# Substitutions in an antibody designed against a retroviral RNase H domain

The target is the RNase H type-1 domain of the Gag-Pro-Pol polyprotein from sheep pulmonary adenomatosis virus.

Target sequence: IPEATLIFTDGSSNGTAALIINHQTYYAQTSFSSAQVVELFAVHQALLTVPTSFNLFTDSSYVVGALQMIETVPIIGTTSPEVLNLFTLIQQVLHCRQHPCFFGHIRAHSTLPGALVQGNHTADVLTKQVFF

Starting antibody Fv, numbered sequentially along each chain: VH: QVQLQQSGPRLVRPSQTLSLTCAISGDSVSSDLVLWSWIRQSPSRGLEWLGRTVYNNRWTDDYAVSVKSRITVNPDTSRNQFTLQLNSVTPEDTALYYCARVSNPDNRLSFIFDYWGQGTLVTVSS VL: QSALTQPASVSGSPGQSITISCTGTSSDFADPFGVSWYQQHPDKAPKVLLYEVSRRLSGVSSRFSGSKSGNTASLTISGLQAEDQADYHCSSYLYALRFVFGGGTKLTVL

The two are predicted to dock like this:
């Protein structure tokens, strides 16, 4: 999305999500122990916080995959109540937002945000994407 | 040190526009993802968030539903201040008005009202 | 948007503990960690005590603690002191950088 706010997320297994919003780093604390779930929480926080359009990039294939299937996320047996609630919160925010957002998965250890600014390299680092 | 200094009239007649100014020192009104807000306080309703302006890649504003049709909050980057305009006031708008900064404590993605102006008691009566 | 519901007043004796409640709807707590508490002495602007439900701002006494269960957040003040006599306000972060405050609670220390 042209001229949209740039966001990067990273989650850790100690429960802390990091968000880089327009070159400033912010932290959000969770009780989750899975880095993948912590990164999903960071997505929820970005959705709550950035009122305008944004482009969010993550090295979590799980997060972008979950967002691609957000209306059909499996409930049975393999999803904790806490994670299911997080999906519900994300669904609710996506329904209420008035501006589009983009989520892209970039491979771990790929070249940095500078590559994303240079359009010719962006397609080489994205493996999954979803637009809302 | 961040300081917010309010100015504006203390008496406004019904149907007129209430205008208040909040001058900022120690920070910039265009600081990224820092909100500049107006809150009012009355005995009957307590603290009431009215609205805010914020710069994040561009300027955006949002307001409480109760006043949305009558309120404007504007930044002024050249003077490093922001303003409140509340149109078509009635005696129900009589309150103590505060401006406040909303920011992230310790770089956490949480929003607190950390610096407040001195308050301006505005009376709306004929 | 209705204000969050707080009791109008509470009282306690020095050394006691008191709890102030703050209740809203599920939409008022869209960010379940977006609850903050403010203390306001007479003729002063509010100041933040807690944010993220239970996290104290630096310099705030450990006598102040917070919790949340469902759609009710609580501020607990242990070891009441005379200087705790003030108004207390809860707030909740709504989505898209919007906020709501509670109606406020006047604490009297007897």
């Amino acid at each position: 999305i042209p001229e949209a706010t740039l966001i990067f997320t990273d989650g850790s297994s100690n429960g802390t999500a990091a968000l880089i919003i327009n070159h400033q780093t912010y932290y959000a604390q969770t009780s989750f122990s899975s880095a993948q779930v912590v990164e999903l929480f960071a997505v929820h926080q970005a959705l709550l916080t950035v009122p305008t359009s944004f482009n969010l990039f993550t090295d979590s294939s799980y997060v972008v995959g979950a967002l691609q299937m957000i209306e059909t996320v499996p409930i049975i047996g393999t999803t904790s109540p806490e994670v299911l609630n997080l999906f519900t919160l994300i669904q609710q925010v996506l329904h209420c937002r008035q501006h589009p957002c983009f989520f892209g998965h970039i491979r771990a250890h790929s070249t940095l945000p500078g590559a994303l600014v240079q359009g010719n390299h962006t397609a080489d680092v994205l493996t999954k994407q979803v637009f809302f | 040190q961040v300081q917010l200094q309010q100015s504006g009239p203390r008496l406004v007649r019904p149907s007129q526009t209430l205008s208040l100014t909040c001058a900022i020192s120690g920070d910039s009104v265009s600081s990224d993802l820092v909100l500049w807000s107006w809150i009012r306080q009355s005995p009957s309703r307590g603290l009431e968030w009215l609205g805010r302006t914020v710069y994040n890649n561009r300027w955006t504003d949002d307001y409480a539903v109760s006043v949305k049709s009558r309120i404007t909050v504007n930044p002024d980057t050249s003077r490093n201040q922001f303003t409140l305009q509340l149109n078509s006031v009635t005696p129900e708008d009589t309150a103590l008005y505060y401006c406040a900064r909303v920011s992230n404590p310790d770089n956490r993605l949480s929003f607190i009202f950390d610096y407040w102006g001195q308050g301006t008691l505005v009376t709306v009566s004929s | 948007q209705s204000a969050l519901t707080q009791p109008a007043s509470v009282s306690g004796s020095p050394g006691q503990s008191i709890t102030i409640s703050c209740t809203g709807t599920s939409s008022d707590f869209a960010d379940p960690f977006g609850v903050s508490w403010y203390q306001q002495h007479p003729d002063k602007a509010p100041k933040v005590l807690l944010y993220e439900v239970s996290r104290r701002l630096s310099g705030v006494s450990s006598r102040f603690s917070g919790s949340k269960s469902g759609n009710t957040a609580s501020l607990t003040i242990s070891g009441l002191q005379a200087e705790d006599q003030a108004d207390y306000h809860c707030s909740s972060y709504l989505y898209a950088l919007r906020f709501v405050f509670g109606g406020g609670t006047k604490l009297t220390v007897l």

All structures and outcomes here are computed predictions, not laboratory measurements.

Design 1. Heavy-chain Asp32, in CDR-H1, only grazes target Asn22 and Tyr26. Does D32N leave predicted binding increased, decreased or unchanged? Result: Decreased. Asn32 hydrogen-bonds to target Asn22, but light-chain packing on target Phe41 and Cys96 disappears, which may outweigh the gain. The starting design remains the reference, the best so far, on which each new design is built and judged.

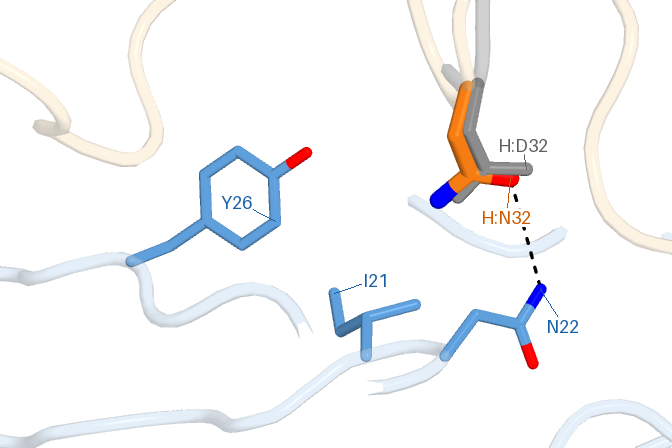
Heavy-chain D32N, old side chain gray and new orange, with target Ile21, Asn22 and Tyr26 in blue. The close-ups each come from a single predicted structure, whose polar contacts are dashed; the text counts only contacts that most of the models share.

Design 2. Heavy-chain Asp32 makes little contact, while heavy-chain Arg58 rests on target Thr52 and light-chain Tyr95 on target Cys96. Is heavy-chain D32N+R58E with light-chain Y95R a stronger predicted binder? Result: No, it is about equal. Asn32 bonds to target Gln24, perhaps offsetting the faded packing at the other two positions.

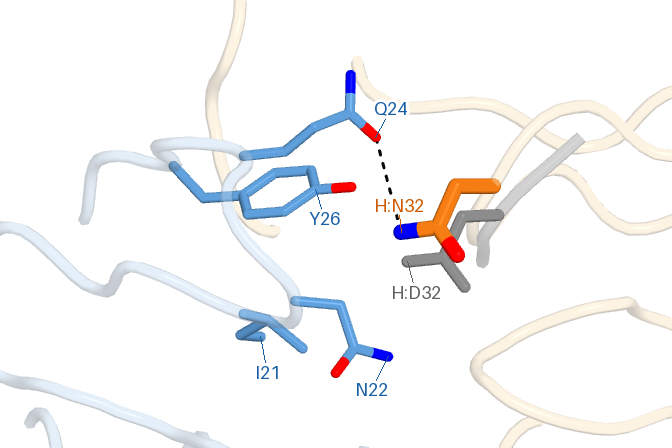
Heavy-chain D32N beside target Ile21, Asn22, Gln24 and Tyr26.

Design 3. Light-chain Ala96, in CDR-L3, shares a backbone hydrogen bond with target Leu48. What is the expected outcome of A96Y? Result: Probably unchanged binding. Tyrosine keeps that bond, packs on target Pro51, Cys96 and Arg97, and bonds to the target backbone from Cys96 to Gln98. The contacts do not explain why this brings no benefit.

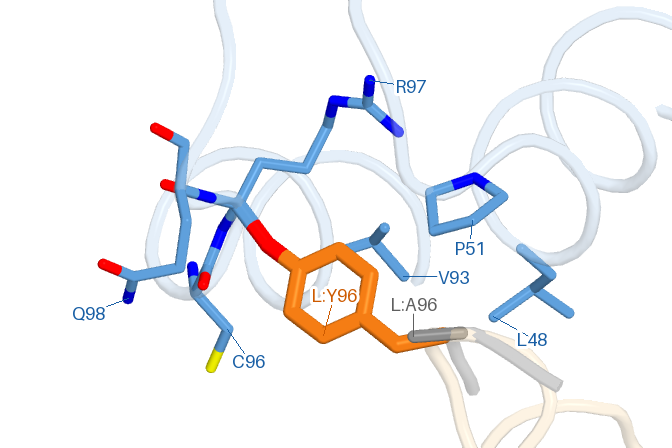
Light-chain A96Y among target Leu48, Pro51, Cys96, Arg97 and Gln98.

Design 4. Light-chain Tyr93 and Ala96 both bond to the backbone of target Leu48. How does light-chain Y93V+A96S, with the peripheral heavy-chain D32N, affect predicted binding? Result: Essentially unchanged. Val93 and Ser96 merely brush that leucine. New contacts elsewhere, including a bond from heavy-chain Arg58 to target His99, may compensate.

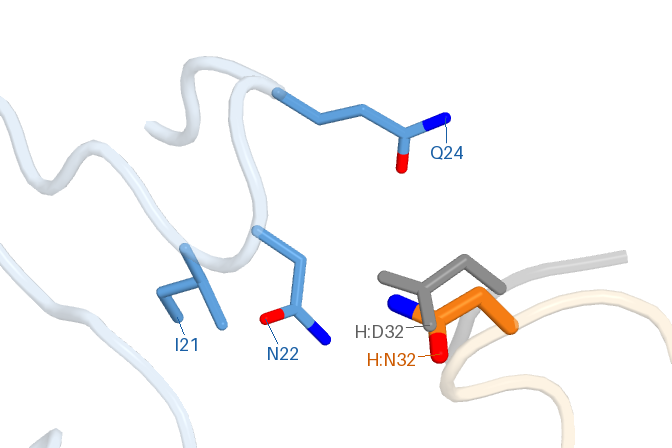
Heavy-chain D32N near target Ile21, Asn22 and Gln24.

Design 5. In CDR-H3, heavy-chain Asn107 and Leu109 pair backbone to backbone with Tyr27 of a target strand. Leu109 also packs on target Leu19, Tyr26, Gln45 and Thr49. Is N107S+L109Y a stronger binder? Result: No, it is predicted to be far weaker. No reliable bound structure emerges, so crowding by the larger tyrosine is only a guess.

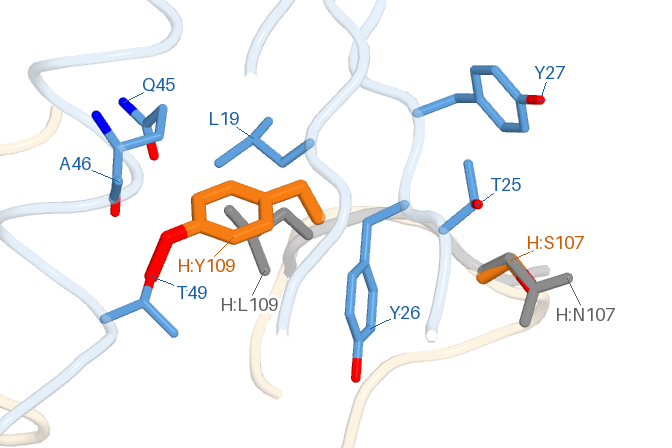
Heavy-chain N107S+L109Y with target Leu19, Tyr26, Tyr27, Gln45 and Thr49.

Design 6. Heavy-chain Asn57 and Asn107 bond to the backbones of target Glu3 and Tyr27, respectively, while heavy-chain Arg108 skims target Tyr26, Tyr27 and Gln29. What is expected of N57K+N107V+R108L? Result: Probably greatly diminished binding. The modelled complex is too uncertain to reveal a cause or single out a substitution.

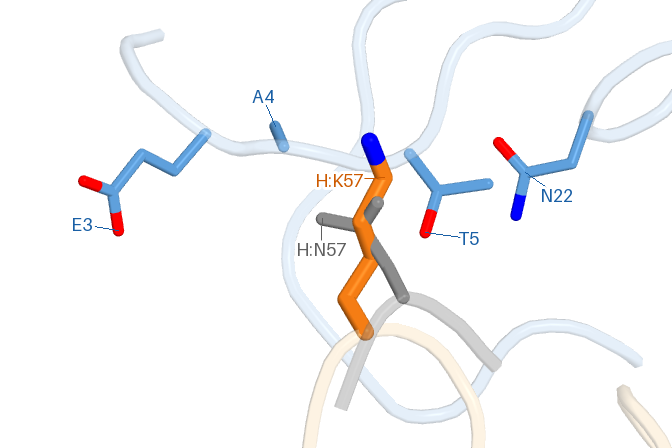
Heavy-chain N57K beside target Glu3, Ala4, Thr5 and Asn22.

Design 7. Heavy-chain Arg108 skims the target strand, heavy-chain Phe111 rests on target Thr49, and light-chain Tyr95 on target Cys96. How does heavy-chain R108N+F111Y with light-chain Y95I affect predicted binding? Result: Essentially unchanged. Both packing contacts survive and Asn108 bonds to target Gln29. Losses, including light-chain Ala96's backbone bond, may cancel the gains.

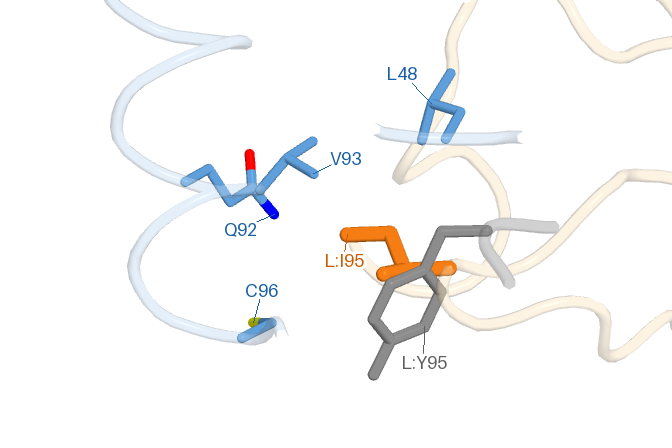
Light-chain Y95I near target Leu48, Gln92, Val93 and Cys96.

Design 8. Heavy-chain Arg58 touches target Thr52, light-chain Ala30 grazes target His44 and Leu89, and light-chain Tyr93 engages target Leu48. Is heavy-chain R58E with light-chain A30G+Y93R a stronger binder? Result: Yes, it is predicted to be stronger and becomes the reference. Arg93 hydrogen-bonds to target Gln45 and Thr49, and light-chain Asp31 also bonds to Gln45. Glu58 and Gly30 change contacts little. Arginine's long, hydrogen-donating side chain plausibly suits two polar residues one helical turn apart, though this design does not isolate it.

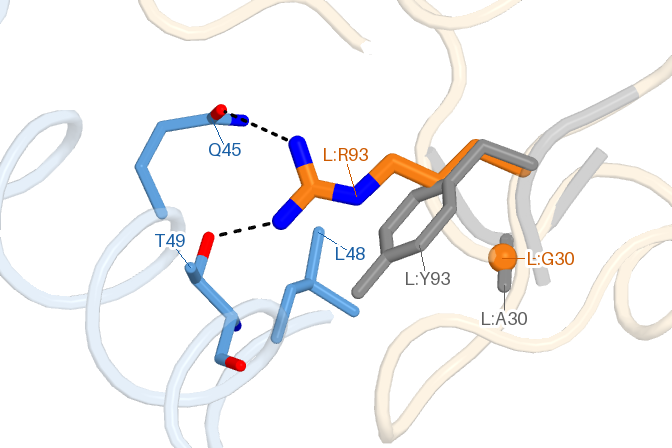
Light-chain A30G+Y93R with target Gln45, Leu48 and Thr49.

Design 9. Light-chain Arg93 now bridges target Gln45 and Thr49, light-chain Leu97 rests on that threonine, and heavy-chain Asp32 grazes target Ile21 and Tyr26. What is expected of heavy-chain D32N with light-chain R93Y+L97N? Result: Probably unchanged binding. Tyr93 returns to target Leu48. Asn97 bonds to the backbone of target Thr49 and packs on target Pro51, possibly making up for the lost bridge.

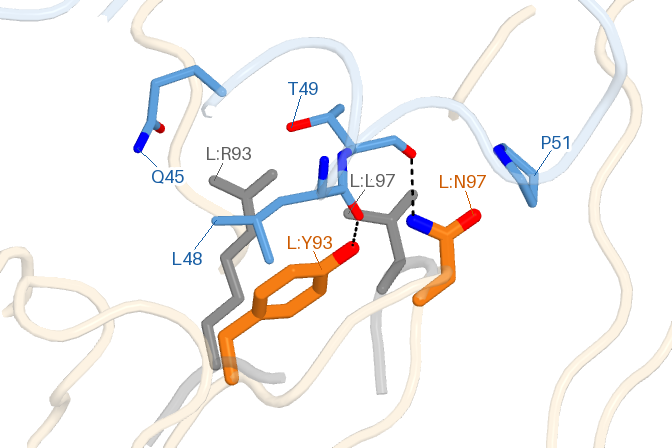
Light-chain R93Y+L97N with target Gln45, Leu48, Thr49 and Pro51.

Design 10. Starting again from the peripheral Asp32 and bridging Arg93, how does heavy-chain D32N with light-chain R93Y affect predicted binding? Result: Decreased. Tyr93 again engages target Leu48, and both light-chain bonds to target Gln45 vanish. Only L97N separates this from design 9, so that substitution appears helpful in this background.

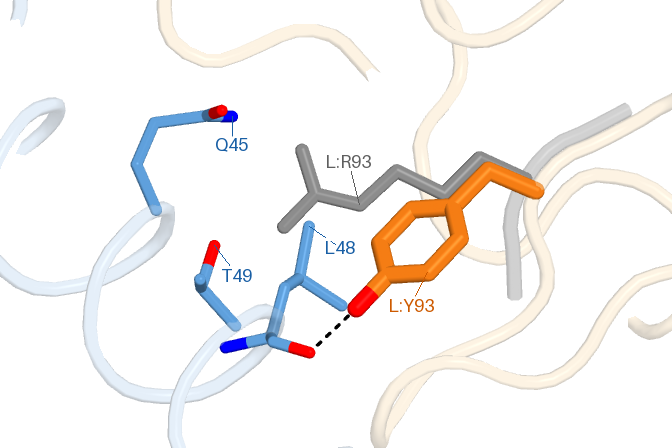
Light-chain R93Y beside target Gln45, Leu48 and Thr49.

Design 11. Heavy-chain Asn57 bonds to target Glu3 and heavy-chain Asn107 to target Tyr27, which neighbouring Arg108 only brushes. Is heavy-chain N57L+N107I+R108Q a stronger binder? Result: No, it is predicted to bind about as well. Leu57 trades its bond for packing on target Thr5 and Asn22. Ile107 and Gln108 pack on target Tyr27, and the intact backbone pairing may explain the tolerance.

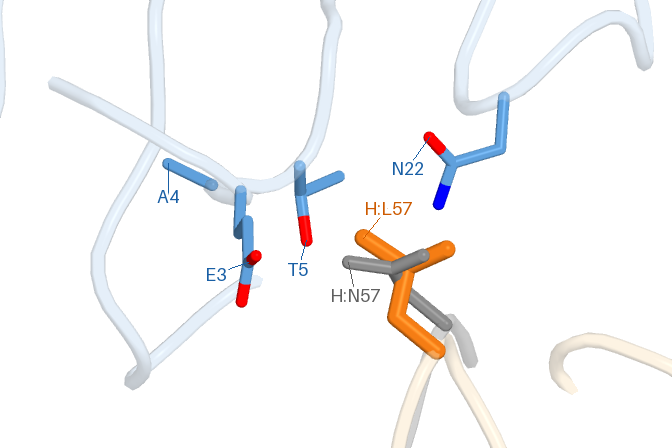
Heavy-chain N57L beside target Glu3, Ala4, Thr5 and Asn22.

Design 12. Heavy-chain Arg108 lies loosely along the target strand, while heavy-chain Leu109 packs on target Leu19, Tyr26 and Gln45. What is expected of R108W+L109T? Result: Probably unchanged binding. Trp108 covers target Tyr27, Ala28 and Gln29. Thr109 keeps the backbone pairing and bonds to target Gln45 but loses target Leu19, apparently an even exchange overall.

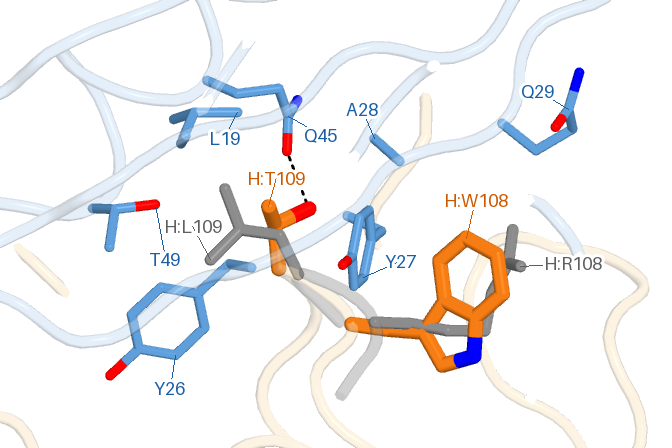
Heavy-chain R108W+L109T with target Leu19, Tyr26, Tyr27, Gln29 and Gln45.

Design 13. Light-chain Gly30, in CDR-L1, scarcely reaches target His44, Leu48 and Leu89, and light-chain Tyr95 rests on target Cys96. How does G30E+Y95R affect predicted binding? Result: Increased, making this the reference. Glu30 packs on all three residues and hydrogen-bonds to the histidine, while Arg95 packs on target Leu48 and Val93. The hydrocarbon stems of both charged side chains likely cover exposed helical surface, though their contributions cannot be separated.

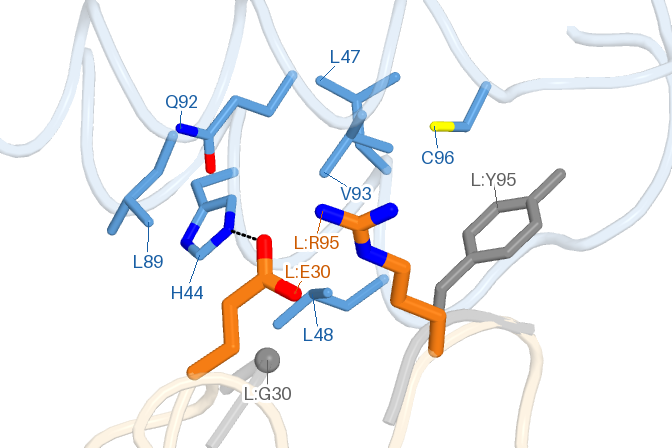
Light-chain G30E+Y95R with target His44, Leu48, Leu89, Val93 and Cys96.

Design 14. Heavy-chain Arg108 still skims the strand, and light-chain Arg95 lies on target Leu48 and Val93. Is heavy-chain R108W with light-chain R95V a stronger predicted binder? Result: No, it is about equal. Trp108 adds packing on target Thr16 and Tyr27 to Gln29, while some other heavy-chain contacts lapse. Val95 keeps both of arginine's partners, suggesting that packing matters more than charge there.

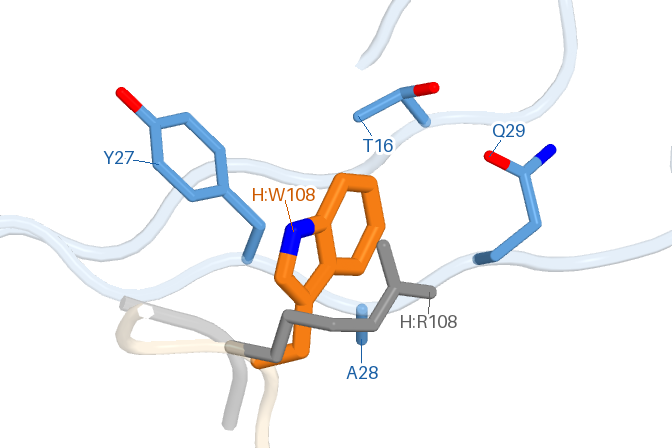
Heavy-chain R108W near target Thr16, Tyr27, Ala28 and Gln29.

Design 15. Light-chain Arg93 bonds to target Gln45 and Thr49. What is expected of R93Y alone? Result: Probably greatly diminished binding. Tyrosine bonds to target Thr49 and the Leu48 backbone but misses Gln45, and light-chain Glu30 loses its hold on target His44. Arginine seems to matter both for its own bonds and for the fit of CDR-L1.

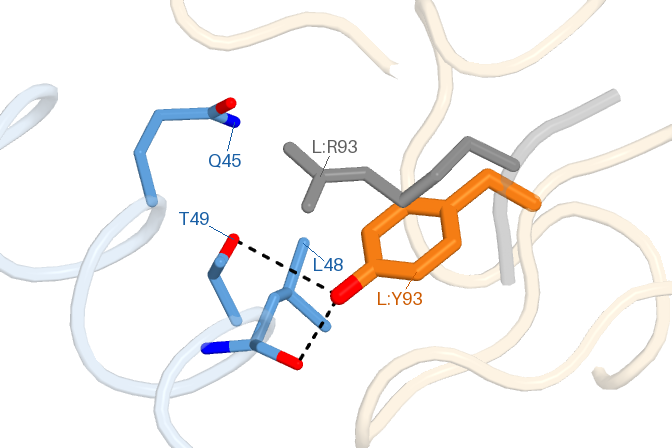
Light-chain R93Y with target Gln45, Leu48 and Thr49.

Design 16. Heavy-chain Leu109 sits against target Leu19, Tyr26 and Gln45, and light-chain Arg55, in CDR-L2, grazes target Gln29. How does heavy-chain L109H with light-chain R55D affect predicted binding? Result: Decreased. His109 keeps leucine's contacts and adds bonds to target Gln45 and Thr49, while Asp55 makes no lasting contact. Light-chain Glu30 again leaves target His44. That loss, or the cost of burying a polar ring, may be responsible.

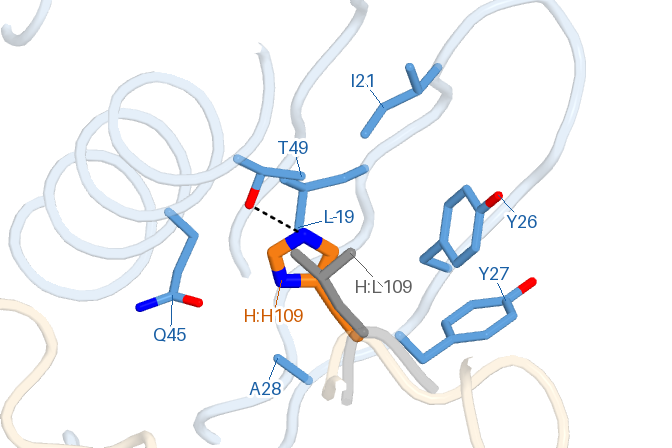
Heavy-chain L109H among target Leu19, Tyr26, Tyr27, Gln45 and Thr49.

Design 17. Heavy-chain Asp32 brushes target Ile21, Asn22 and Tyr26. Is D32L a stronger binder? Result: No, it is predicted to bind about as well. Leucine finds no consistent partner, so its hydrophobic surface probably goes unused.

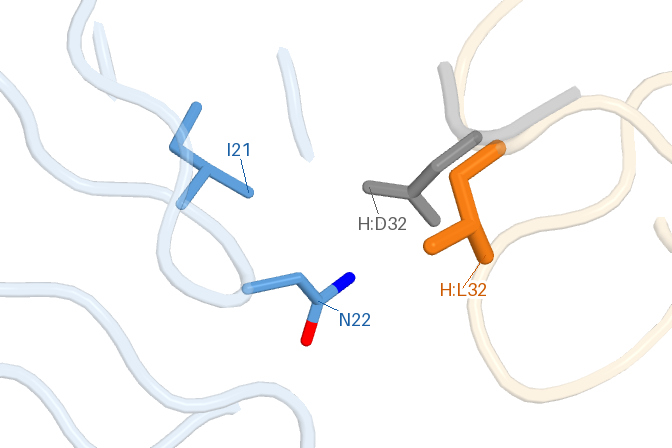
Heavy-chain D32L near target Ile21 and Asn22.

Design 18. Heavy-chain Asn56, in CDR-H2, hydrogen-bonds to target Thr5. What is expected of N56I? Result: Probably slightly improved binding, and this becomes the reference. Isoleucine packs on the same threonine. Asparagine's bond comes and goes across designs, so nonpolar contact with this methyl-bearing residue may serve a little better.

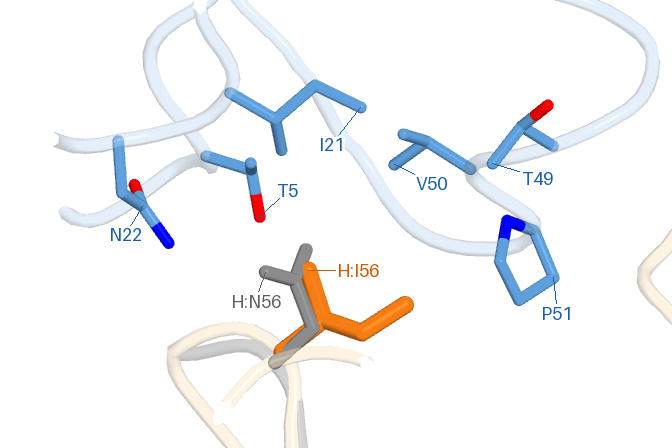
Heavy-chain N56I among target Thr5, Ile21, Asn22 and Pro51.

Design 19. Heavy-chain Asn107 pairs with the backbone of target Tyr27. How does N107M affect predicted binding? Result: Essentially unchanged. Methionine keeps the pairing and adds packing on that tyrosine. Losses elsewhere, including the bond from light-chain Glu30 to target His44, may offset this.

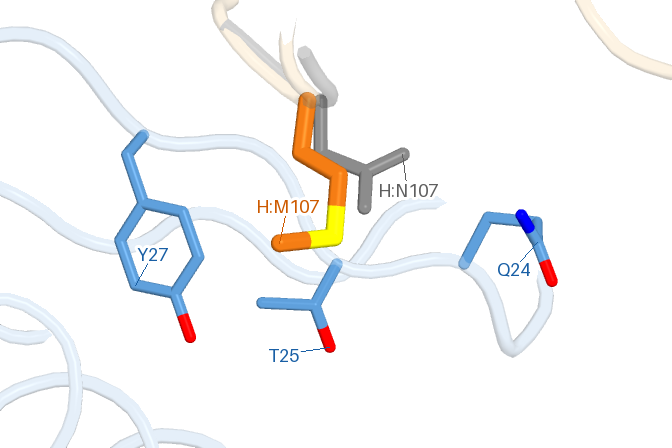
Heavy-chain N107M beside target Gln24, Thr25 and Tyr27.

The best overall is design 18, which carries heavy-chain N56I+R58E and light-chain A30E+Y93R+Y95R. Its interface is modelled with confidence, and it is predicted to bind far better than the start.

Final sequence: VH: QVQLQQSGPRLVRPSQTLSLTCAISGDSVSSDLVLWSWIRQSPSRGLEWLGRTVYINEWTDDYAVSVKSRITVNPDTSRNQFTLQLNSVTPEDTALYYCARVSNPDNRLSFIFDYWGQGTLVTVSS VL: QSALTQPASVSGSPGQSITISCTGTSSDFEDPFGVSWYQQHPDKAPKVLLYEVSRRLSGVSSRFSGSKSGNTASLTISGLQAEDQADYHCSSRLRALRFVFGGGTKLTVL

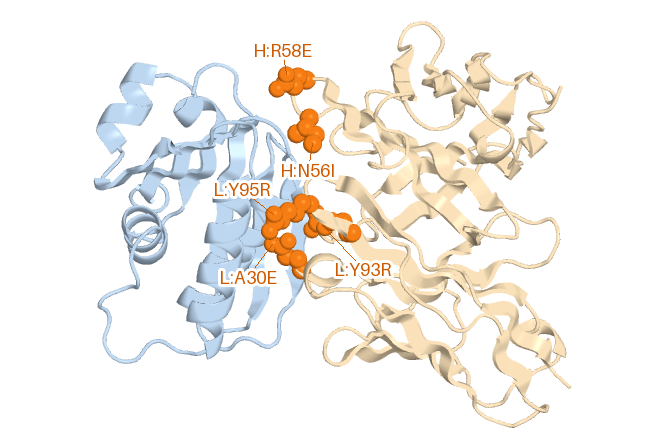
The final complex, target pale blue and antibody pale orange, with side chains that differ from the start as orange spheres.

Against the target's helices, the predictions most clearly favor arginine at light-chain position 93, bridging target Gln45 and Thr49, with light-chain Asp31 also bonding to Gln45. They also favor light-chain Glu30 against target His44, together with a side chain at light-chain position 95, arginine or apparently valine, that packs on target Leu48 and Val93.

Against the strands, the favored designs pair the backbone of heavy-chain positions 107 and 109 with target Tyr27. Position 107 accepts asparagine, methionine or isoleucine, while leucine at 109 fits between strand and helix. Isoleucine at heavy-chain position 56 adds a small predicted gain on target Thr5.

The predictions argue against restoring tyrosine at light-chain position 93 and against heavy-chain D32N alone. They suggest caution with rings at heavy-chain position 109, though these appear only alongside other substitutions, and with heavy-chain N57K+N107V+R108L. Extra contacts from bulky residues at light-chain position 96 or heavy-chain position 108 bring no evident predicted gain.